Q: The target is the PX domain of human phosphatidylinositol 4-phosphate 3-kinase C2 domain-containing subunit beta.

Target sequence: GRISDVFLCRHEKIFHPNKGYIYVVKVMRENTHEATYIQRTFEEFQELHNKLRLLFPSSHLPSFPSRFVIGRSRGEAVAERRREELNGYIWHLIHAPPEVAECDLVYTFFHPLPRDE

Starting minibinder: MTEKEREKERKKRTIEVYLSRIMRLERLLERLKRSGDNSGRAKTLIILIEIQIDKYYNLIDNILDNVDEEDVDDFDDLEDIVALLDENQ

This is the structural model for those sequences.
Amino acid sequence: GRISDVFLCRHEKIFHPNKGYIYVVKVMRENTHEATYIQRTFEEFQELHNKLRLLFPSSHLPSFPSRFVIGRSRGEAVAERRREELNGYIWHLIHAPPEVAECDLVYTFFHPLPRDE
Amino acid sequence: MTEKEREKERKKRTIEVYLSRIMRLERLLERLKRSGDNSGRAKTLIILIEIQIDKYYNLIDNILDNVDEEDVDDFDDLEDIVALLDENQ
């Protein structure tokens, strides 16, 4: 069903294939009362955004978080800032006009994968 | 030189290569934006170049995330170069 709400609950540190972070997203859909939880890396959000830019080059898309995090505050502080910014990004994405919010790229991104179990 | 020191130097050289590639792509991007070409092809090309720049930054981030905490300060000069690149945008 249509996505009714999204919330980026937390970051979790991962070690494979490389050190990094994943972000746990709670996805609520119309017609169900059960949330779905998915796990995506910052790079996967970035890939989604870049695909949307190519698909909708003239549309006003939500601003994507700044990539300038090479530097002083690596690790948990950066991950938490990214969690907050990505949470805002996905909220604006699902509340964008239906052409964008309900496109196949967005649907597929929020659809659970085997790894999300 | 120890194996740990060789590995650290390899990481620094790899980051320097990626920064060099970013720099060249930024110059191309600047030329395209200054050309005044507002066609759909030009907009798409700009997006594709920006995507490639993102990929290089992601590769750099991954290297830096896997550097031992004791060695992080040895990469500080590269961070200054990255900040300069972003500032010139």
């Amino acid at each position: 069903g249509r996505i009714s709400d999204v919330f980026l609950c937390r970051h979790e540190k991962i070690f494979h294939p490389n050190k990094g972070y994943i972000y746990v997203v709670k996805v609520m859909r119309e017609n169900t009362h059960e949330a779905t939880y998915i796990q995506r890396t910052f790079e996967e959000f970035q890939e989604l955004h870049n695909k949307l830019r190519l698909l909708f080059p003239s549309s006003h898309l939500p601003s994507f978080p700044s990539r300038f995090v090479i530097g002083r505050s690596r690790g948990e502080a950066v991950a938490e800032r990214r969690r907050e910014e990505l949470n805002g990004y996905i909220w604006h994405l699902i509340h964008a006009p239906p052409e964008v919010a309900e496109c196949d790229l967005v649907y597929t991104f929020f659809h659970p994968l085997p790894r999300d179990e | 030189m120890t194996e740990k020191e060789r590995e650290k130097e390899r990481k620094k050289r790899t980051i320097e290569v990626y920064l060099s590639r970013i720099m060249r792509l930024e110059r191309l991007l600047e030329r395209l934006k200054r050309s005044g070409d507002n066609s759909g092809r030009a907009k798409t090309l700009i997006i594709l170049i920006e995507i490639q720049i993102d990929k290089y930054y992601n590769l750099i981030d991954n290297i830096l995330d896997n550097v031992d905490e004791e060695d992080v300060d040895d990469f500080d000069d590269l961070e200054d170069i990255v900040a300069l690149l972003d500032e010139n945008q």

A: Every structure here, and every gain, loss or tie in binding, is computed rather than measured.

Q: The binder's Val82, in helix 3, rests against target Ile70. Would ordering valine 82 to alanine give me a better binder than I have now?

A: No, an equivalent one is predicted. Alanine still reaches target Ile70, which suggests that valine's extra bulk adds little. The starting sequence remains the working design.

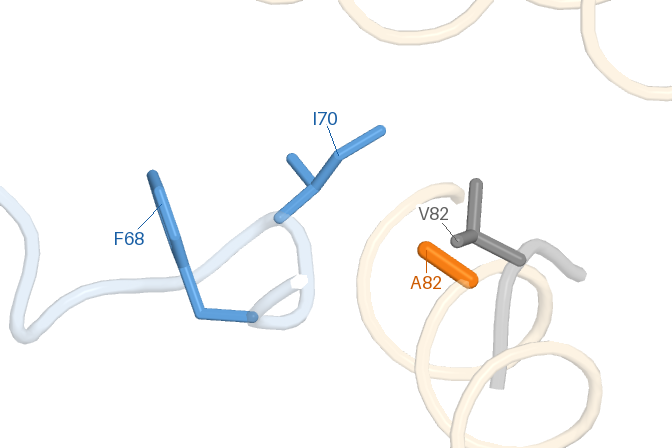
Valine 82 to alanine, with the old side chain in gray, the new one in orange and target Phe68 and Ile70 in blue. In every panel, a dashed line is a polar contact in that particular model; the discussion ignores those that don't recur across predictions.

Q: Binder Asp65, in helix 2, forms a salt bridge with target Arg74. What would you expect from aspartate 65 to leucine?

A: Expect stronger binding, probably. Leucine gives up the salt bridge and settles against target Ile70. A nonpolar contact may be worth more here than an ion pair competing with water. The mutation joins the working design.

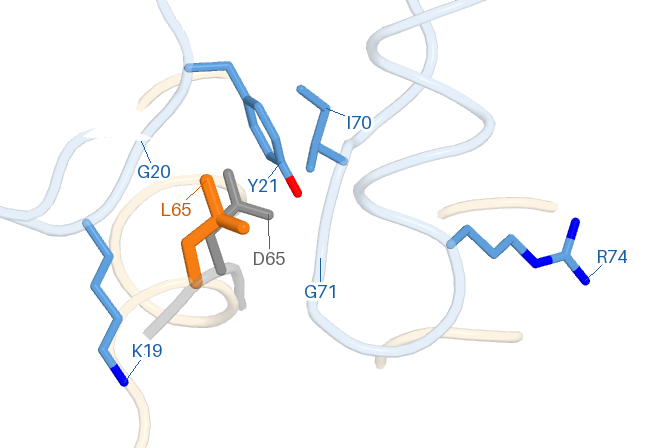
Aspartate 65 to leucine, with target Lys19, Gly20, Tyr21, Ile70, Gly71 and Arg74.

Q: Ile51, in the same binder helix, touches target Asn50 and Leu54. Does the design bind better with isoleucine 51 to serine?

A: Yes, better, by prediction. Serine keeps only the contact with target Asn50, while binder Leu65 now also meets target Lys19, Gly20 and Tyr21. A small polar side chain may suit the neighboring amide and let the helix seat differently. Ser51 is carried forward.

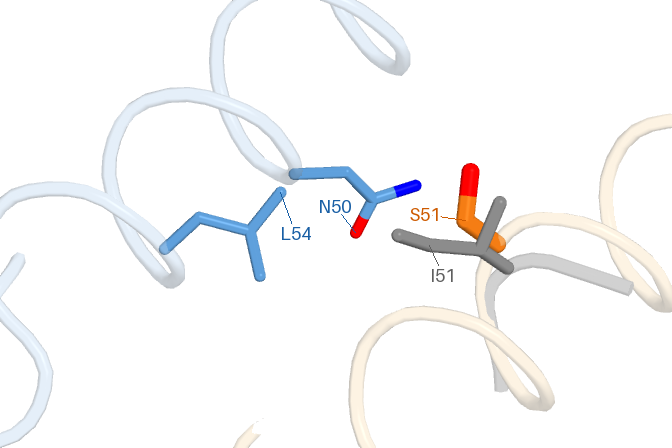
Isoleucine 51 to serine, with target Asn50 and Leu54.

Q: In helix 2, binder Ile47 lies against target Arg53 and Leu54, binder Leu64 grazes target Val69 and Ile70, and binder Leu65 has the contacts just described. Would ordering isoleucine 47 to valine, leucine 64 to isoleucine and leucine 65 to aspartate give me a better binder?

A: No, a much worse one is predicted. Val47 keeps the same partners, Ile64 meets target Ile70, Gly71 and Arg74, and Asp65 trades leucine's packing for the salt bridge to target Arg74. Undoing the earlier gain at 65 plausibly contributes, though this variant cannot separate the mutations. None is kept.

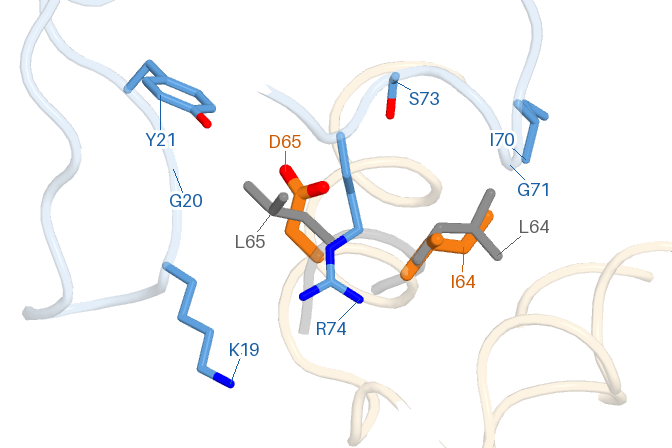
Leucine 65 to aspartate and leucine 64 to isoleucine, with target Lys19, Gly20, Tyr21, Ile70 and Arg74.

Q: Asn38 sits in a binder loop with no lasting target contact. What would you expect from asparagine 38 to lysine?

A: Expect roughly unchanged binding. Lysine finds no partner either, probably because it is too far from the target. The working design keeps Asn38.

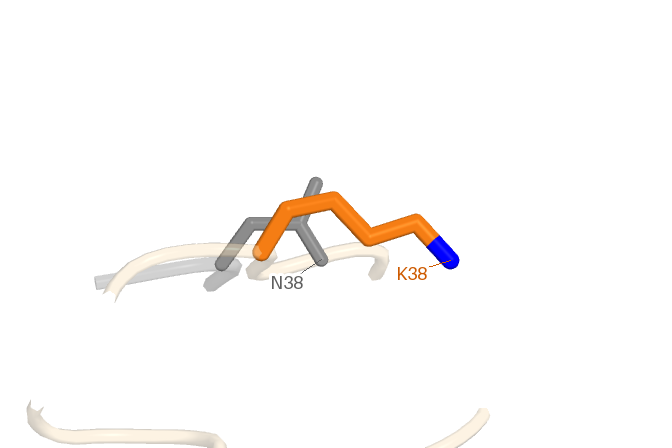
Asparagine 38 to lysine, with no target residue near enough to draw.

Q: Binder Asn58, in helix 2, touches target Glu43 and hydrogen-bonds to target Gln46. Is binding better with asparagine 58 to histidine?

A: No, it is predicted to be far worse. Histidine presses against target Phe42, Glu43 and Gln46 but loses the hydrogen bond, and binder Asp61 loses a salt bridge to target Arg82. The ring may fit poorly where the smaller amide could bond. Asn58 stays.

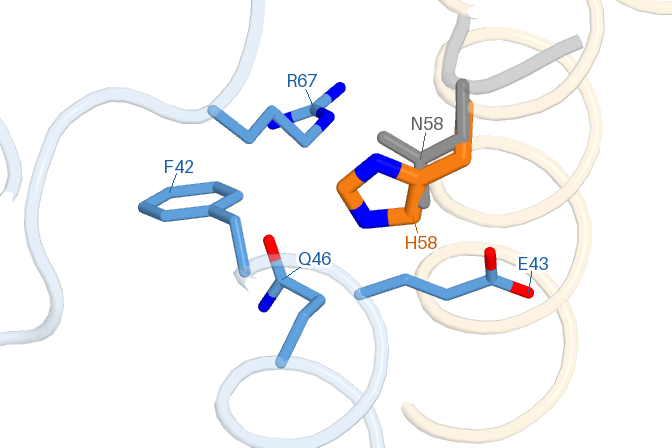
Asparagine 58 to histidine, with target Phe42, Glu43, Gln46 and Arg67.

Q: In helix 2, binder Asn62 brushes target Glu43, and binder Asn66 touches target Lys19 and hydrogen-bonds to its backbone. In helix 3, binder Asp86 forms a salt bridge with target Arg67. Would ordering asparagine 62 to tyrosine, asparagine 66 to tyrosine and aspartate 86 to isoleucine improve my binder?

A: No, the prediction is a much worse binder. Tyr62 hydrogen-bonds to target Asn18 and Tyr66 keeps the backbone bond, but Ile86 has no stable partner, and binder Leu48 leaves target Leu54. The bulky rings may shift helix 2, and the lost contact at 86 may matter, but no single mutation can be blamed. All are dropped.

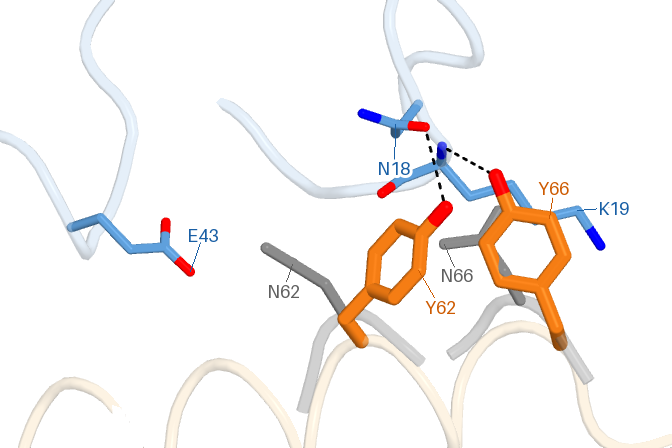
Asparagine 66 to tyrosine and asparagine 62 to tyrosine, with target Asn18, Lys19 and Glu43.

Q: Binder Tyr57, in helix 2, leans on target Arg67, while the binder's Lys4 in helix 1 and Glu69 in helix 3 have no regular target partner. What would you expect from lysine 4 to arginine, tyrosine 57 to phenylalanine and glutamate 69 to aspartate together?

A: Expect stronger binding, probably. Phe57 still leans on target Arg67, and Arg4 and Asp69 remain unengaged. The contacts do not explain the gain or show which mutation supplies it. All three enter the working design.

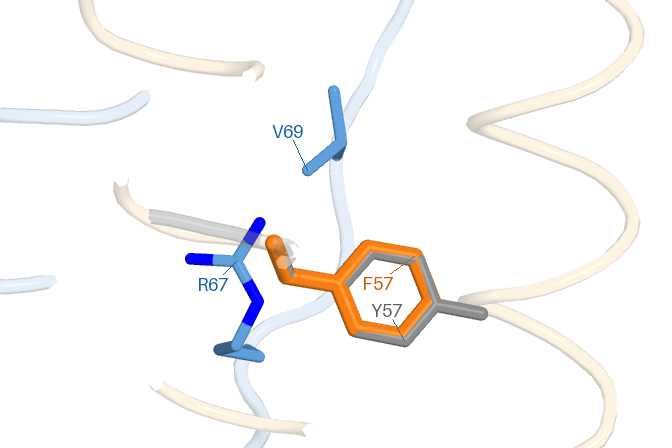
Tyrosine 57 to phenylalanine, with target Arg67 and Val69.

Q: Binder Ala83, in helix 3, only just reaches target Val69. Does the design bind better with alanine 83 to isoleucine?

A: No, predicted binding is about the same. Isoleucine also only skims target Val69, so the added bulk seems to bury little surface. Ala83 stays.

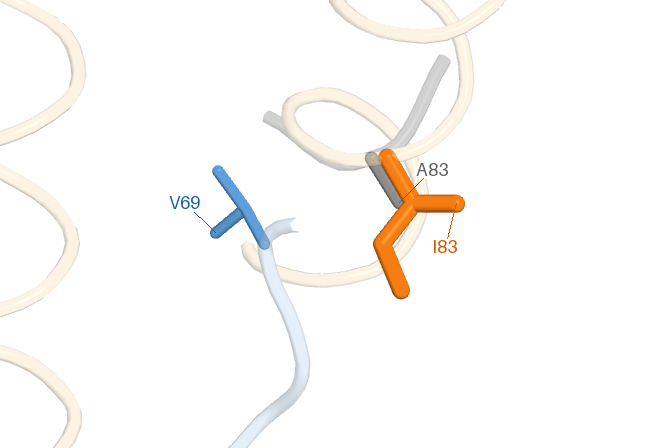
Alanine 83 to isoleucine, with target Val69.

Q: Binder Asn66 touches target Asn18 and Lys19, binder Glu79 in helix 3 pairs with target Arg74, and binder Ala83 skims target Val69. Would ordering asparagine 66 to glutamine, glutamate 79 to aspartate and alanine 83 to phenylalanine give me a better binder?

A: No, a worse one, as modelled. Gln66 holds target Lys19 but loses Asn18, Asp79 moves its salt bridge to target Arg72, and Phe83 lies against target Val69 and Arg72. Binder Leu65 also leaves its patch around target Gly20. The rearranged fit may be poorer overall, though the cause is not isolated. The variant is set aside.

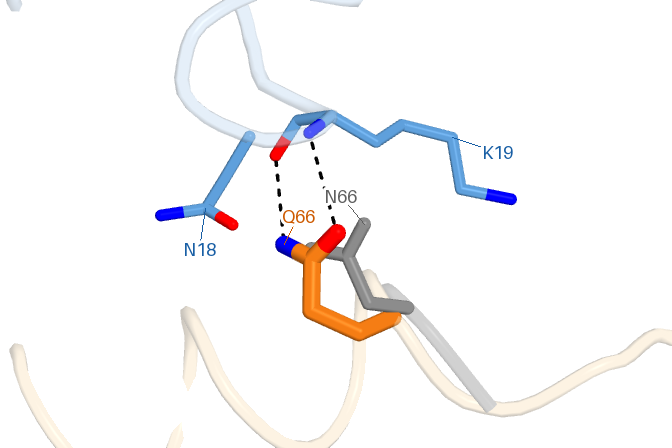
Asparagine 66 to glutamine, with target Asn18 and Lys19.

Q: Binder Leu65 covers target Lys19, Gly20 and Tyr21. What would you expect from leucine 65 to phenylalanine?

A: Expect roughly unchanged binding. The ring keeps those partners and adds target Lys13 and Arg74, while binder Asp61 loses its salt bridge to target Arg82. Gains and losses may cancel, or leucine may already supply enough nonpolar surface. Leu65 stays.

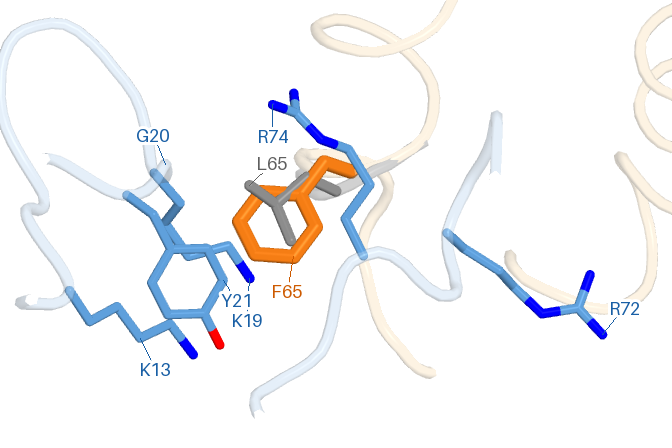
Leucine 65 to phenylalanine, with target Lys13, Lys19, Gly20, Tyr21, Arg72 and Arg74.

Q: Binder Asp86 pairs with target Arg67 and hydrogen-bonds to the backbone of target Val69. Is binding better with aspartate 86 to tryptophan?

A: No, it is computed to be about the same. Tryptophan spreads over target Arg67, Phe68 and Ile70, and that packing may make up for the lost polar bonds. It is not adopted.

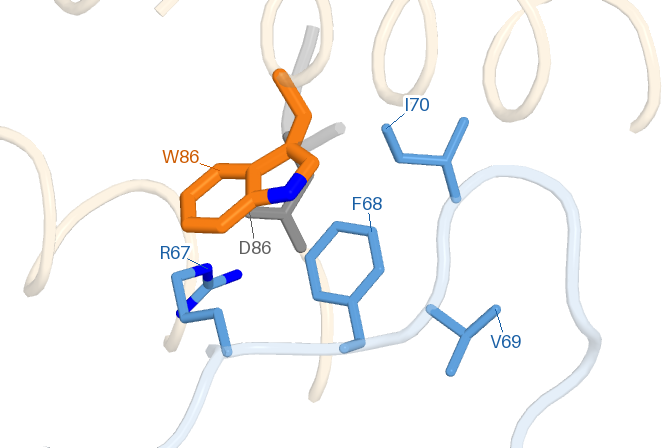
Aspartate 86 to tryptophan, with target Arg67, Phe68, Val69 and Ile70.

Q: Starting from those same bonds to target Arg67 and Val69, would ordering aspartate 86 to asparagine give me a better binder?

A: No, an equivalent one is predicted. Asparagine hydrogen-bonds to both the side chain and backbone of target Arg67, suggesting that a negative charge is dispensable here. The working design keeps Asp86.

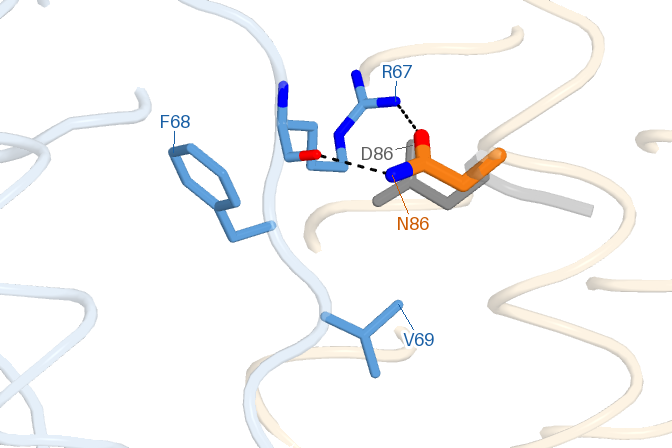
Aspartate 86 to asparagine, with target Arg67, Phe68 and Val69.

Q: Binder Ile47 rests on target Arg53 and Leu54. In the binder's helix 3, Val72 touches target Arg72 and Glu87 has no consistent contact. What would you expect from isoleucine 47 to tyrosine, valine 72 to threonine and glutamate 87 to tyrosine?

A: Expect much weaker binding, likely. Tyr47 hydrogen-bonds to target Glu47 and meets target Asn50, Lys51 and Leu54. Thr72 adds a backbone hydrogen bond to target Arg72, and Tyr87 stays free. Binder Leu48 and Ser51 lose their packing on the target helix, so the large ring at 47 may displace them, though the other mutations could contribute. None is kept.

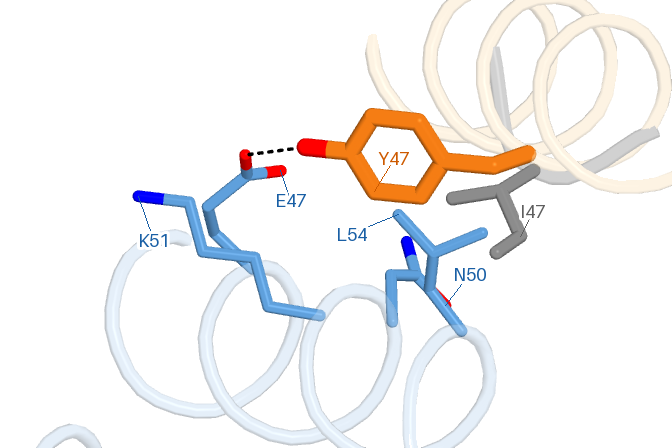
Isoleucine 47 to tyrosine, with the old binder laid onto the new pose beside target Glu47, Asn50, Lys51 and Leu54.

Q: With binder Ile47 still on target Arg53 and Leu54, does the design bind better with isoleucine 47 to valine alone?

A: No, about the same, by prediction. Valine keeps both partners and seems large enough, which points toward 64 and 65 for the loss in the earlier variant containing it. Binder Leu65 leaves target Lys19, Gly20 and Tyr21 without a clear penalty, so those particular contacts appear optional. Ile47 stays.

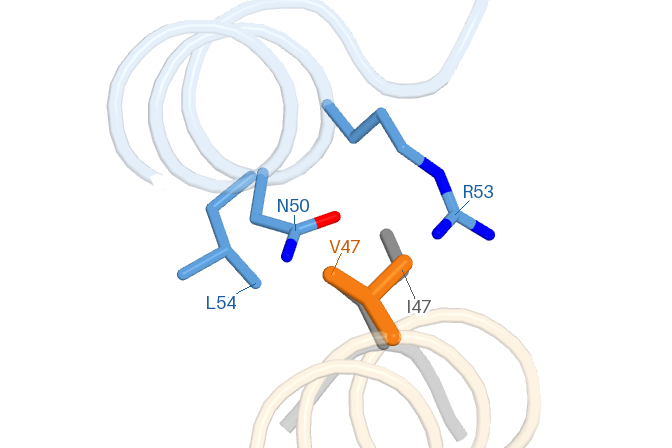
Isoleucine 47 to valine, with target Asn50, Arg53 and Leu54.

Q: Which design comes out best overall?

A: The working design, which carries lysine 4 to arginine, isoleucine 51 to serine, tyrosine 57 to phenylalanine, aspartate 65 to leucine and glutamate 69 to aspartate. It is predicted to bind far better than the start, with a confidently modelled interface.

Final sequence: MTEREREKERKKRTIEVYLSRIMRLERLLERLKRSGDNSGRAKTLIILIESQIDKYFNLIDNILLNVDDEDVDDFDDLEDIVALLDENQ

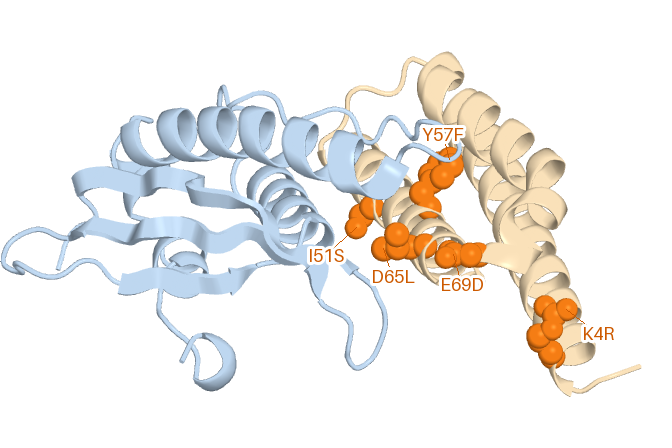
The whole final complex, with the target in pale blue, the binder in pale orange and the side chains that differ from the start as orange spheres.

Q: What does this target want from a binder?

A: The predictions favor an interface carried mainly by binder helix 2. Against target Arg53 and Leu54, they favor isoleucine or valine at binder position 47, alongside the binder's unchanged Leu48 and Glu50. Facing the target's polar Glu43, Gln46 and Asn50, they favor compact polar residues: binder Ser51, Asp54 and Asn58. Binder position 57 lays an aromatic ring on target Arg67, and position 65 does better with leucine or phenylalanine than with aspartate. Next to it, binder Asn66 holds the backbone of target Lys19.

The binder's acidic Asp61, Asp76, Glu79 and Asp86 complement the target's Arg67, Arg72, Arg74 and Arg82, although binder position 86 does equally well with asparagine or tryptophan. The single mutations at binder positions 38, 82 and 83 offer no predicted gain.

The predictions argue against histidine at binder position 58 and aspartate at 65. Less certainly, since these appear only in combinations, they discourage tyrosine at 47, 62 and 66, where extra bulk may unseat helix 2.